# Nanobody designs against an actinomycete LuxR family regulator

The starting design is a 117-residue nanobody (VHH) that lies across a helix, a strand and the N-terminal loop of its target, a LuxR family transcriptional regulator from Actinomycetes. All structures here are modeled, so every effect on binding is a prediction rather than a measurement.

Target: MTRVSLAALARDLLALARAADTGRIATTVHGGYDRSLRQTLMALRQGEHVHEHPGEVTVHVLHGRVRLVSGRDSWEGRPGDLLVMPERRHRMEAVQDCAFLFTTAR

Starting design: QLQLVESGGGLVQAGGSLRLSCTASGSYLLMGWFRQGPGKEREFVAYIEKASGTTYYADSVKGRFTISRDNAKNTLYLQMNSLKSEDTAVYYCAAYGVSPTSSETVWGKGTRVTVSS

Structure prediction before any mutation:
Amino acid sequence: MTRVSLAALARDLLALARAADTGRIATTVHGGYDRSLRQTLMALRQGEHVHEHPGEVTVHVLHGRVRLVSGRDSWEGRPGDLLVMPERRHRMEAVQDCAFLFTTAR
Amino acid sequence: QLQLVESGGGLVQAGGSLRLSCTASGSYLLMGWFRQGPGKEREFVAYIEKASGTTYYADSVKGRFTISRDNAKNTLYLQMNSLKSEDTAVYYCAAYGVSPTSSETVWGKGTRVTVSS
Repeated sequence: MTRVSLAALARDLLALARAADTGRIATTVHGGYDRSLRQTLMALRQGEHVHEHPGEVTVHVLHGRVRLVSGRDSWEGRPGDLLVMPERRHRMEAVQDCAFLFTTAR
Repeated sequence: QLQLVESGGGLVQAGGSLRLSCTASGSYLLMGWFRQGPGKEREFVAYIEKASGTTYYADSVKGRFTISRDNAKNTLYLQMNSLKSEDTAVYYCAAYGVSPTSSETVWGKGTRVTVSS
């Protein structure tokens, strides 16, 4: 069994994202070569963004506020929200310094 | 549990290069380098993400420092080029360790780098 405190890791990643040149940092907390499930914790500095590949994705917001943008549509996520992502290209934008857990299936 | 051993620090002239090493024993998610200069707080230098190999750098070292790893030896490297006097610090290897009971950052004892003009 492996235990990861997502709250503690999110705080650490937020500090690192603020210091990183890209304003972004991520770590895979679960997943690997032979696994179908991948979970990645990401932190973004306010104003930063990331793009995601299409596929089955959920996003669990742990800190701050994020905006999902896909085409003309946008949605916001706040801590405690689970976002079930559309299966088309989208962008996650940091409205505030934020941290969230991506879950993807392969 | 997780233990980290650094090496490679020393005295170098400005414009010179050094390579730091850190060997890990145990499980971790992130591993990287921090530094603490005289009278300053410890600051982030570089990280490498275990699963993807993605690298992250502080603005102050981008383009001059390169982080890399040798998975077979469970060893992390920091290649420091174009060194400046402001790079003078104790450099710490750090890793975000994981265990059944908790996850926490583990620190090495540090290796001193002095850049002279």

Numbering runs sequentially along each chain and follows no antibody scheme. Binder F34, F44 and Y47 gather around L16 on the target helix, while binder Y96 rests on target L9. Binder E49 and Y56 hydrogen-bond to the target strand's backbone at T28 and A26, and binder Y57 and K62 hold target D21. Each design is made from, and compared with, the best one so far, called the parent.

## 1. Y56→R and V98→Y

Computed for Y56→R with V98→Y: much weaker binding. In the parent, Y56 lies against target R24 and I25 and bonds to A26, while V98 touches target T2. The variant cannot be placed reliably, and neither change can be blamed alone.

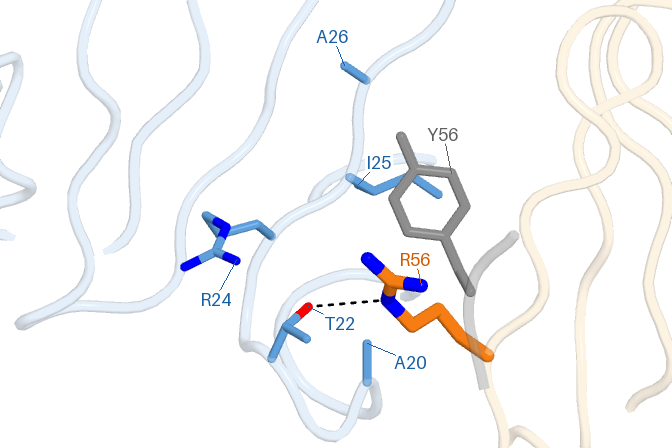
Y56→R near target R24, I25 and A26, with the old side chain gray, the new one orange and target residues blue. In every panel, a dashed line is a polar contact in that particular model; some don't hold up in repeat predictions, and the text doesn't count them.

## 2. Y56→F and T101→I

The Y56→F, T101→I variant is predicted to lose affinity. Lacking the hydroxyl, F56 gives up the bond to target A26 and touches only I25. Binder I101 adds a backbone hydrogen bond to target R3, which apparently does not compensate.

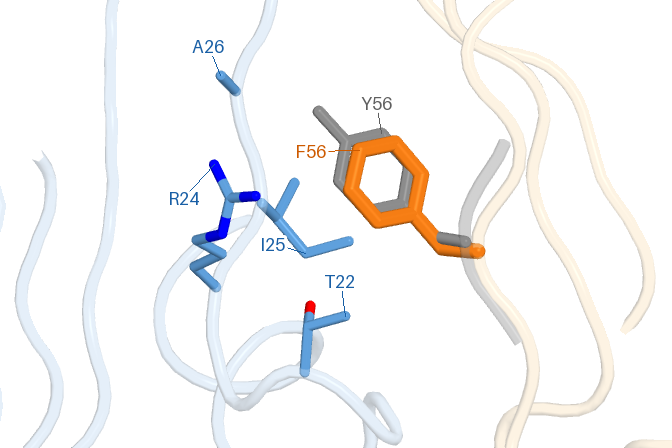
Y56→F beside target R24, I25 and A26.

## 3. Y96→F and T101→D

In the binder's CDR3 loop, Y96→F with T101→D strengthens predicted binding. The ring at 96 shifts from target L9 to D12, D101 turns a glancing contact with target R3 into a salt bridge, and binder L30 leaves target T27. Charge pairing could explain the gain, but so could the less polar ring. This design becomes the parent.

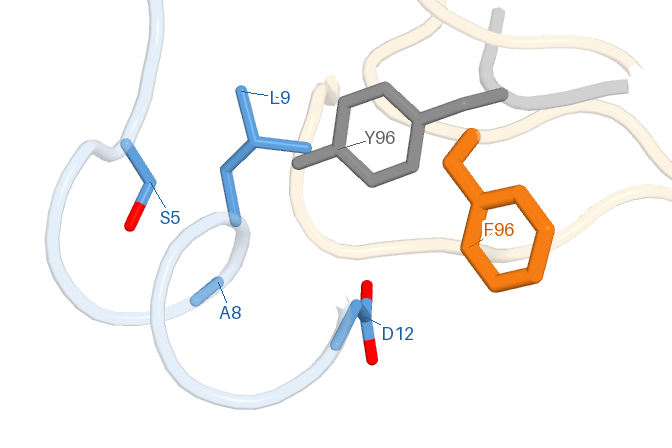
Y96→F among target S5, A8, L9 and D12.

## 4. E49→D

Computed for E49→D: tighter binding. Aspartate keeps the contact with target T27 and the bond to the T28 backbone, and adds a second hydrogen bond to T28. Binder Y56 also settles against target A26. The shorter side chain seems to position its carboxylate better along the strand, and the change is carried forward.

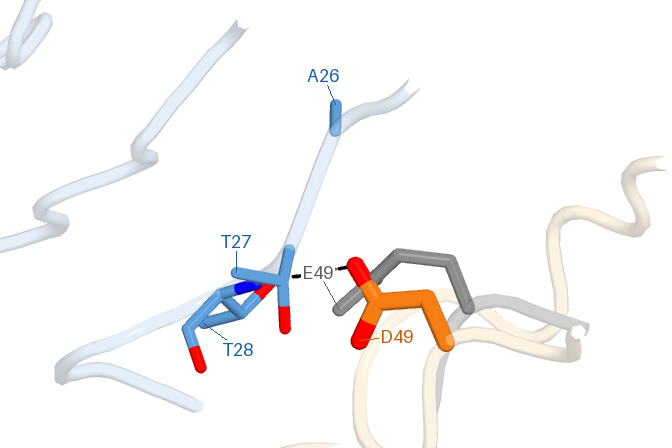
E49→D beside target A26, T27 and T28.

## 5. Y56→D and S102→G

The Y56→D, S102→G variant is expected to lose much of its affinity. D56 trades tyrosine's hold on target R24 through A26 for bonds to T22, and sits near the like-charged target D21. Binder Y47 loses its strand bonds too. G102 exchanges contacts with target V4 and S5 for a backbone bond to R3. A loosened strand and charge repulsion are plausible causes.

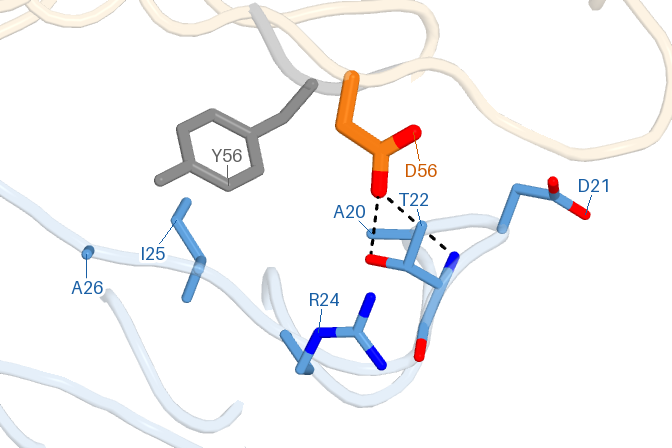
Y56→D near target D21, T22, R24, I25 and A26.

## 6. L30→D and D101→T

Moving an acid between loops, L30→D with D101→T greatly weakens modeled binding. L30 covers target L13 and L16 in the parent, whereas D30 bonds to target T27. Either residue at 101 only grazes target R3 here, so the earlier salt bridge looks unsteady. Losing hydrophobic cover on the helix probably contributes.

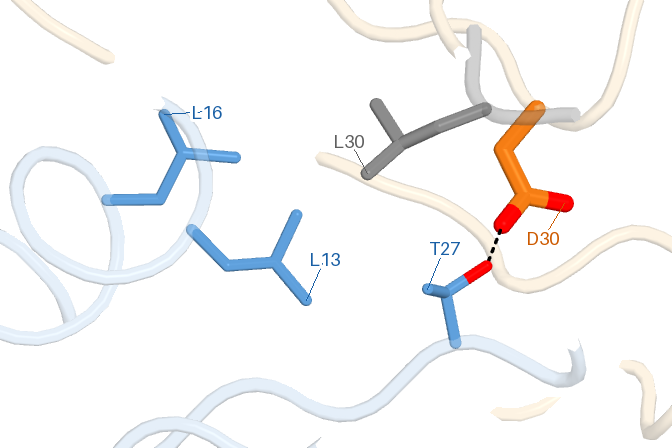
L30→D with target L13, L16 and T27.

## 7. L29→A

Computed for L29→A: much weaker binding. Leucine reaches target V4, but alanine makes no lasting contact. Binder Y47 and S102 also lose their bonds to the target backbone at A26 and S5. This lone change suggests that leucine's bulk both supplies packing and steadies other contacts.

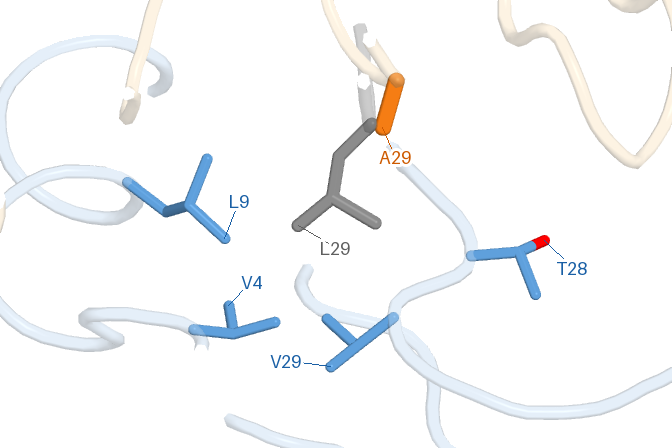
L29→A near target V4, L9, T28 and V29.

## 8. G97→S and S102→G

The G97→S, S102→G variant roughly keeps its predicted affinity. Position 97 has no stable target contact either way. G102 lets go of target V4 and S5, but binder S103 picks up the S5 backbone and F96 gains target A8 and L9, perhaps offsetting the loss. The parent is retained.

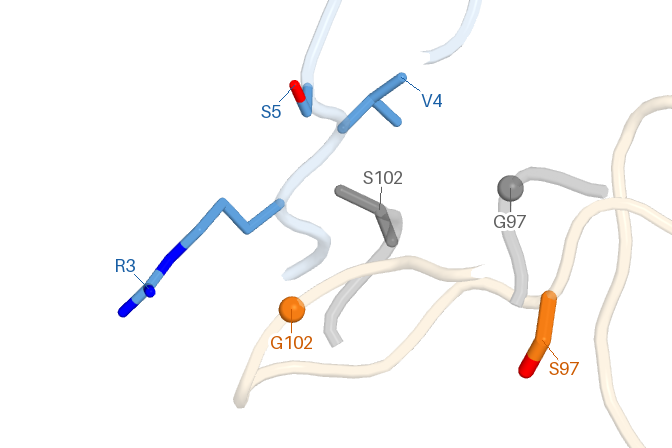
S102→G and G97→S with target R3, V4 and S5.

## 9. L29→Y and Y56→F

Two aromatic replacements, L29→Y and Y56→F, sharply weaken computed binding. Y29 keeps target V4 and adds V29. F56 preserves the packing on target R24 through A26, yet both it and binder Y47 lack the parent's bonds to the A26 backbone. Packing seems a poor substitute for those bonds, though the larger residue at 29 may also cost something.

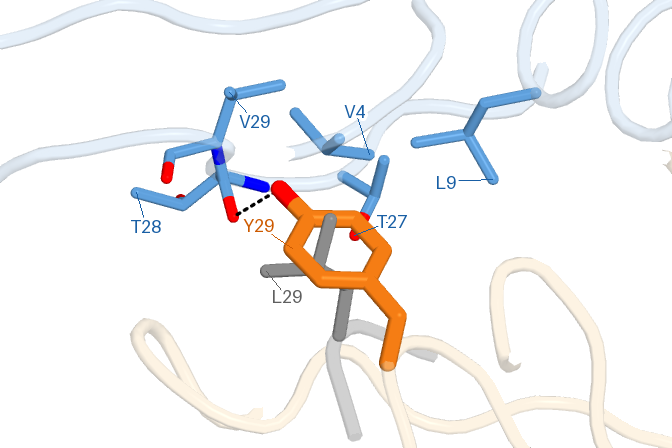
L29→Y near target V4, L9 and V29.

## 10. G97→D and T105→D

Computed for G97→D with T105→D: tighter binding. The direct contacts do not explain it: position 97 still has no steady partner, and 105 goes from brushing target D12 to placing a like charge beside it. Elsewhere, binder L30 gains target L9 and D12, F96 moves from target D12 to A8, and binder Y56 and S102 each lose a contact. The benefit may come from this resettling. Both changes pass into the new parent.

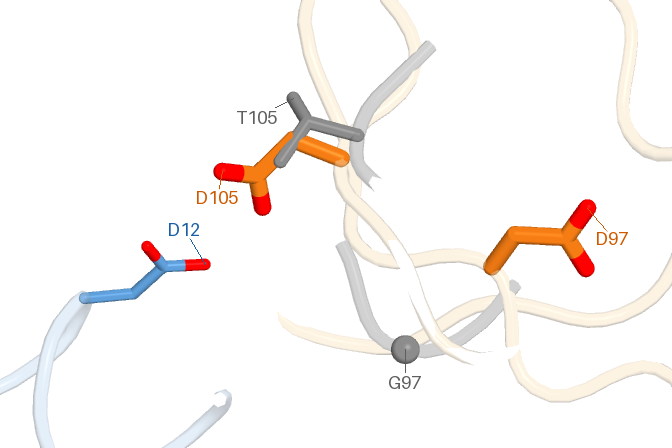
T105→D and G97→D with target D12.

## 11. V98→I

The V98→I variant is predicted to keep about the same affinity. Isoleucine touches target T2 and V4 just as valine does, while binder L29 slips off V4 and binder P100 loses its bond to target R3. The extra carbon finds no new partner, and V98 stays.

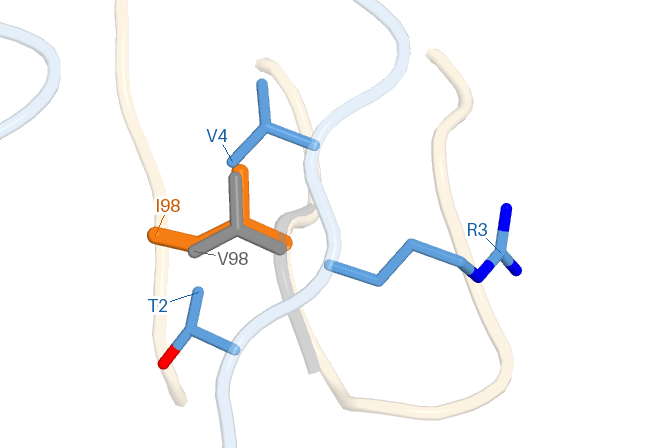
V98→I beside target T2, R3 and V4.

## 12. D101→S and D105→T

Removing two binder acids, D101→S with D105→T weakens predicted binding. Position 101 still only skims target R3. T105 replaces the like-charge pairing with a hydrogen bond to target D12, which looks favorable, although binder L30 loses its D12 contact. These contacts give no clear reason for the decline.

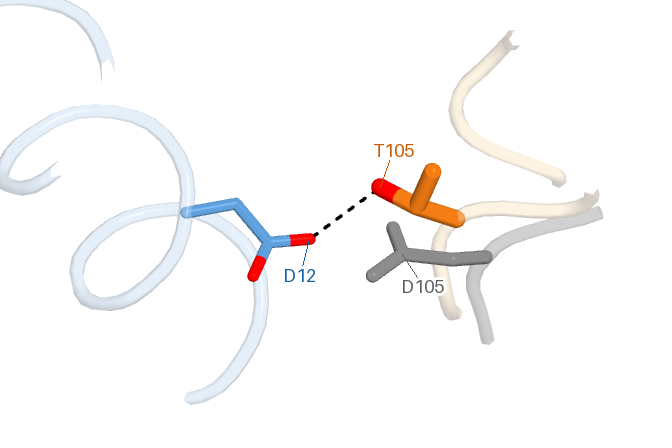
D105→T beside target D12.

## 13. Y56→L and V98→Q

Computed for Y56→L with V98→Q: much weaker binding. No dependable arrangement of the complex emerges. Leucine cannot make tyrosine's side-chain bond to target A26, and glutamine brings a polar group to where valine meets target T2 and V4. Either could matter.

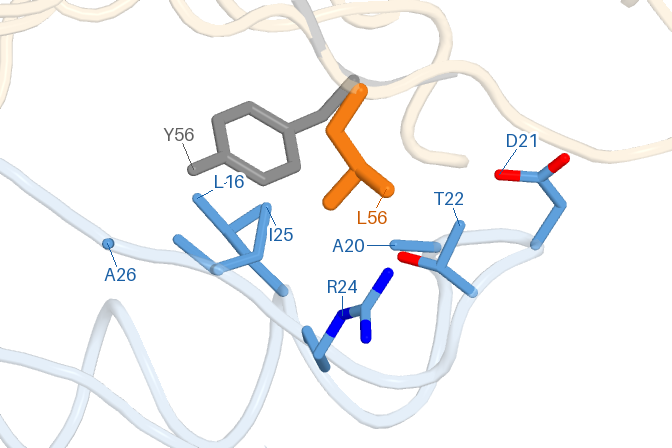
Y56→L laid onto the parent's pose, near target R24, I25 and A26.

## 14. D49→N and S103→K

The D49→N, S103→K variant is expected to lose affinity heavily. Its placement is uncertain, so only the parent offers clues. Asparagine alters the carboxylate that bonds twice to target T28, while lysine replaces the small hydroxyl side chain at a position bonded to the target's S5 backbone.

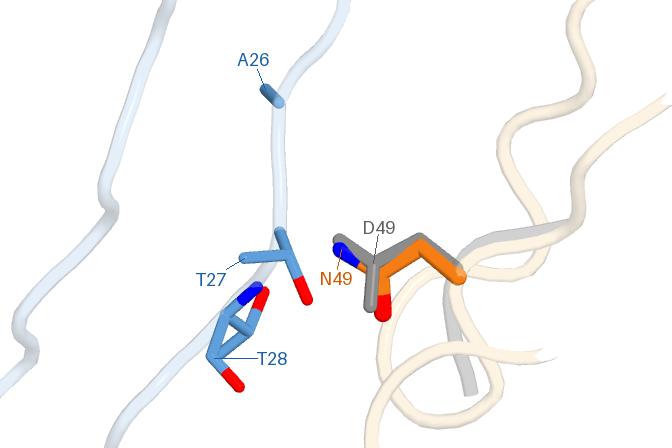
D49→N laid onto the parent's pose, beside target A26, T27 and T28.

## 15. L30→D and Y56→F

Facing the helix and strand respectively, L30→D and Y56→F together greatly weaken modeled binding. The binder finds no convincing position. Presumably a charge is ill suited to L30's place among target L9, D12, L13 and L16, and F56 lacks the hydroxyl for target A26.

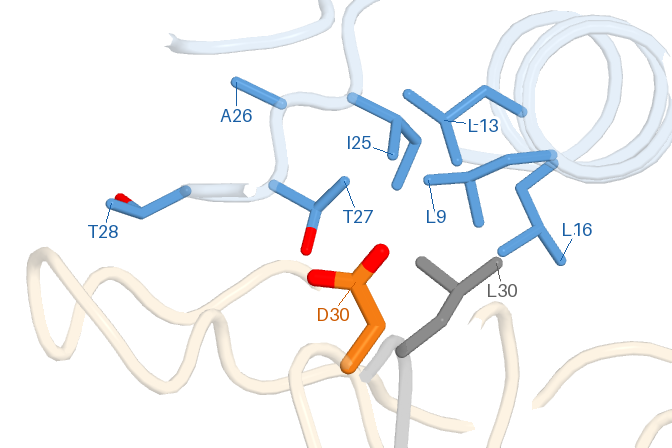
L30→D laid onto the parent's pose, near target L9, L13 and L16.

## 16. D49→N and S102→E

Computed for D49→N with S102→E: much weaker binding. Again the model gives no trustworthy complex. In the parent, S102 scarcely meets target R3, whereas D49 grips target T28. Both designs containing N49 fare badly, which casts suspicion on it without isolating it.

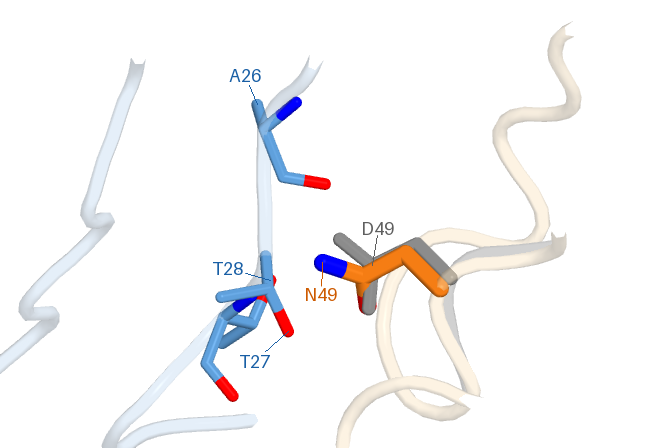
D49→N superimposed on the parent's pose, with target A26, T27 and T28.

## The resulting design

Design 10 is the best overall and is predicted to bind far better than the start. It carries E49→D, Y96→F, G97→D, T101→D and T105→D.

Final sequence: QLQLVESGGGLVQAGGSLRLSCTASGSYLLMGWFRQGPGKEREFVAYIDKASGTTYYADSVKGRFTISRDNAKNTLYLQMNSLKSEDTAVYYCAAFDVSPDSSEDVWGKGTRVTVSS

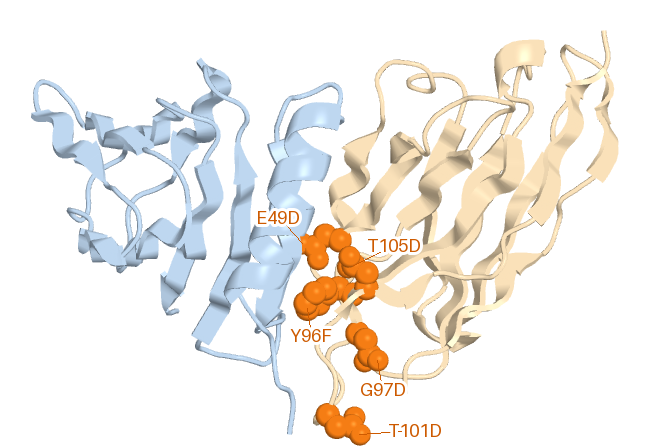
The final complex, with the target pale blue, the binder pale orange and side chains that differ from the start as orange spheres.

## What this target wants

The predictions favor hydrophobic cover on the target helix, supplied by binder L30, F34, F44 and F96, with L29 and V98 against target V4. Along the strand they favor hydrogen bonds: tyrosines at binder 47 and 56 for the target's A26 backbone, and aspartate over glutamate at 49 for target T28. Binder Y57 and K62 hold target D21, and S103 holds the target's S5 backbone. Acids at binder 97, 101 and 105 accompany predicted gains, though their individual roles are unresolved.

The models argue against shrinking L29 to alanine. On the evidence of paired changes, they also disfavor replacing Y56, putting an acid at 30 and neutralizing D49.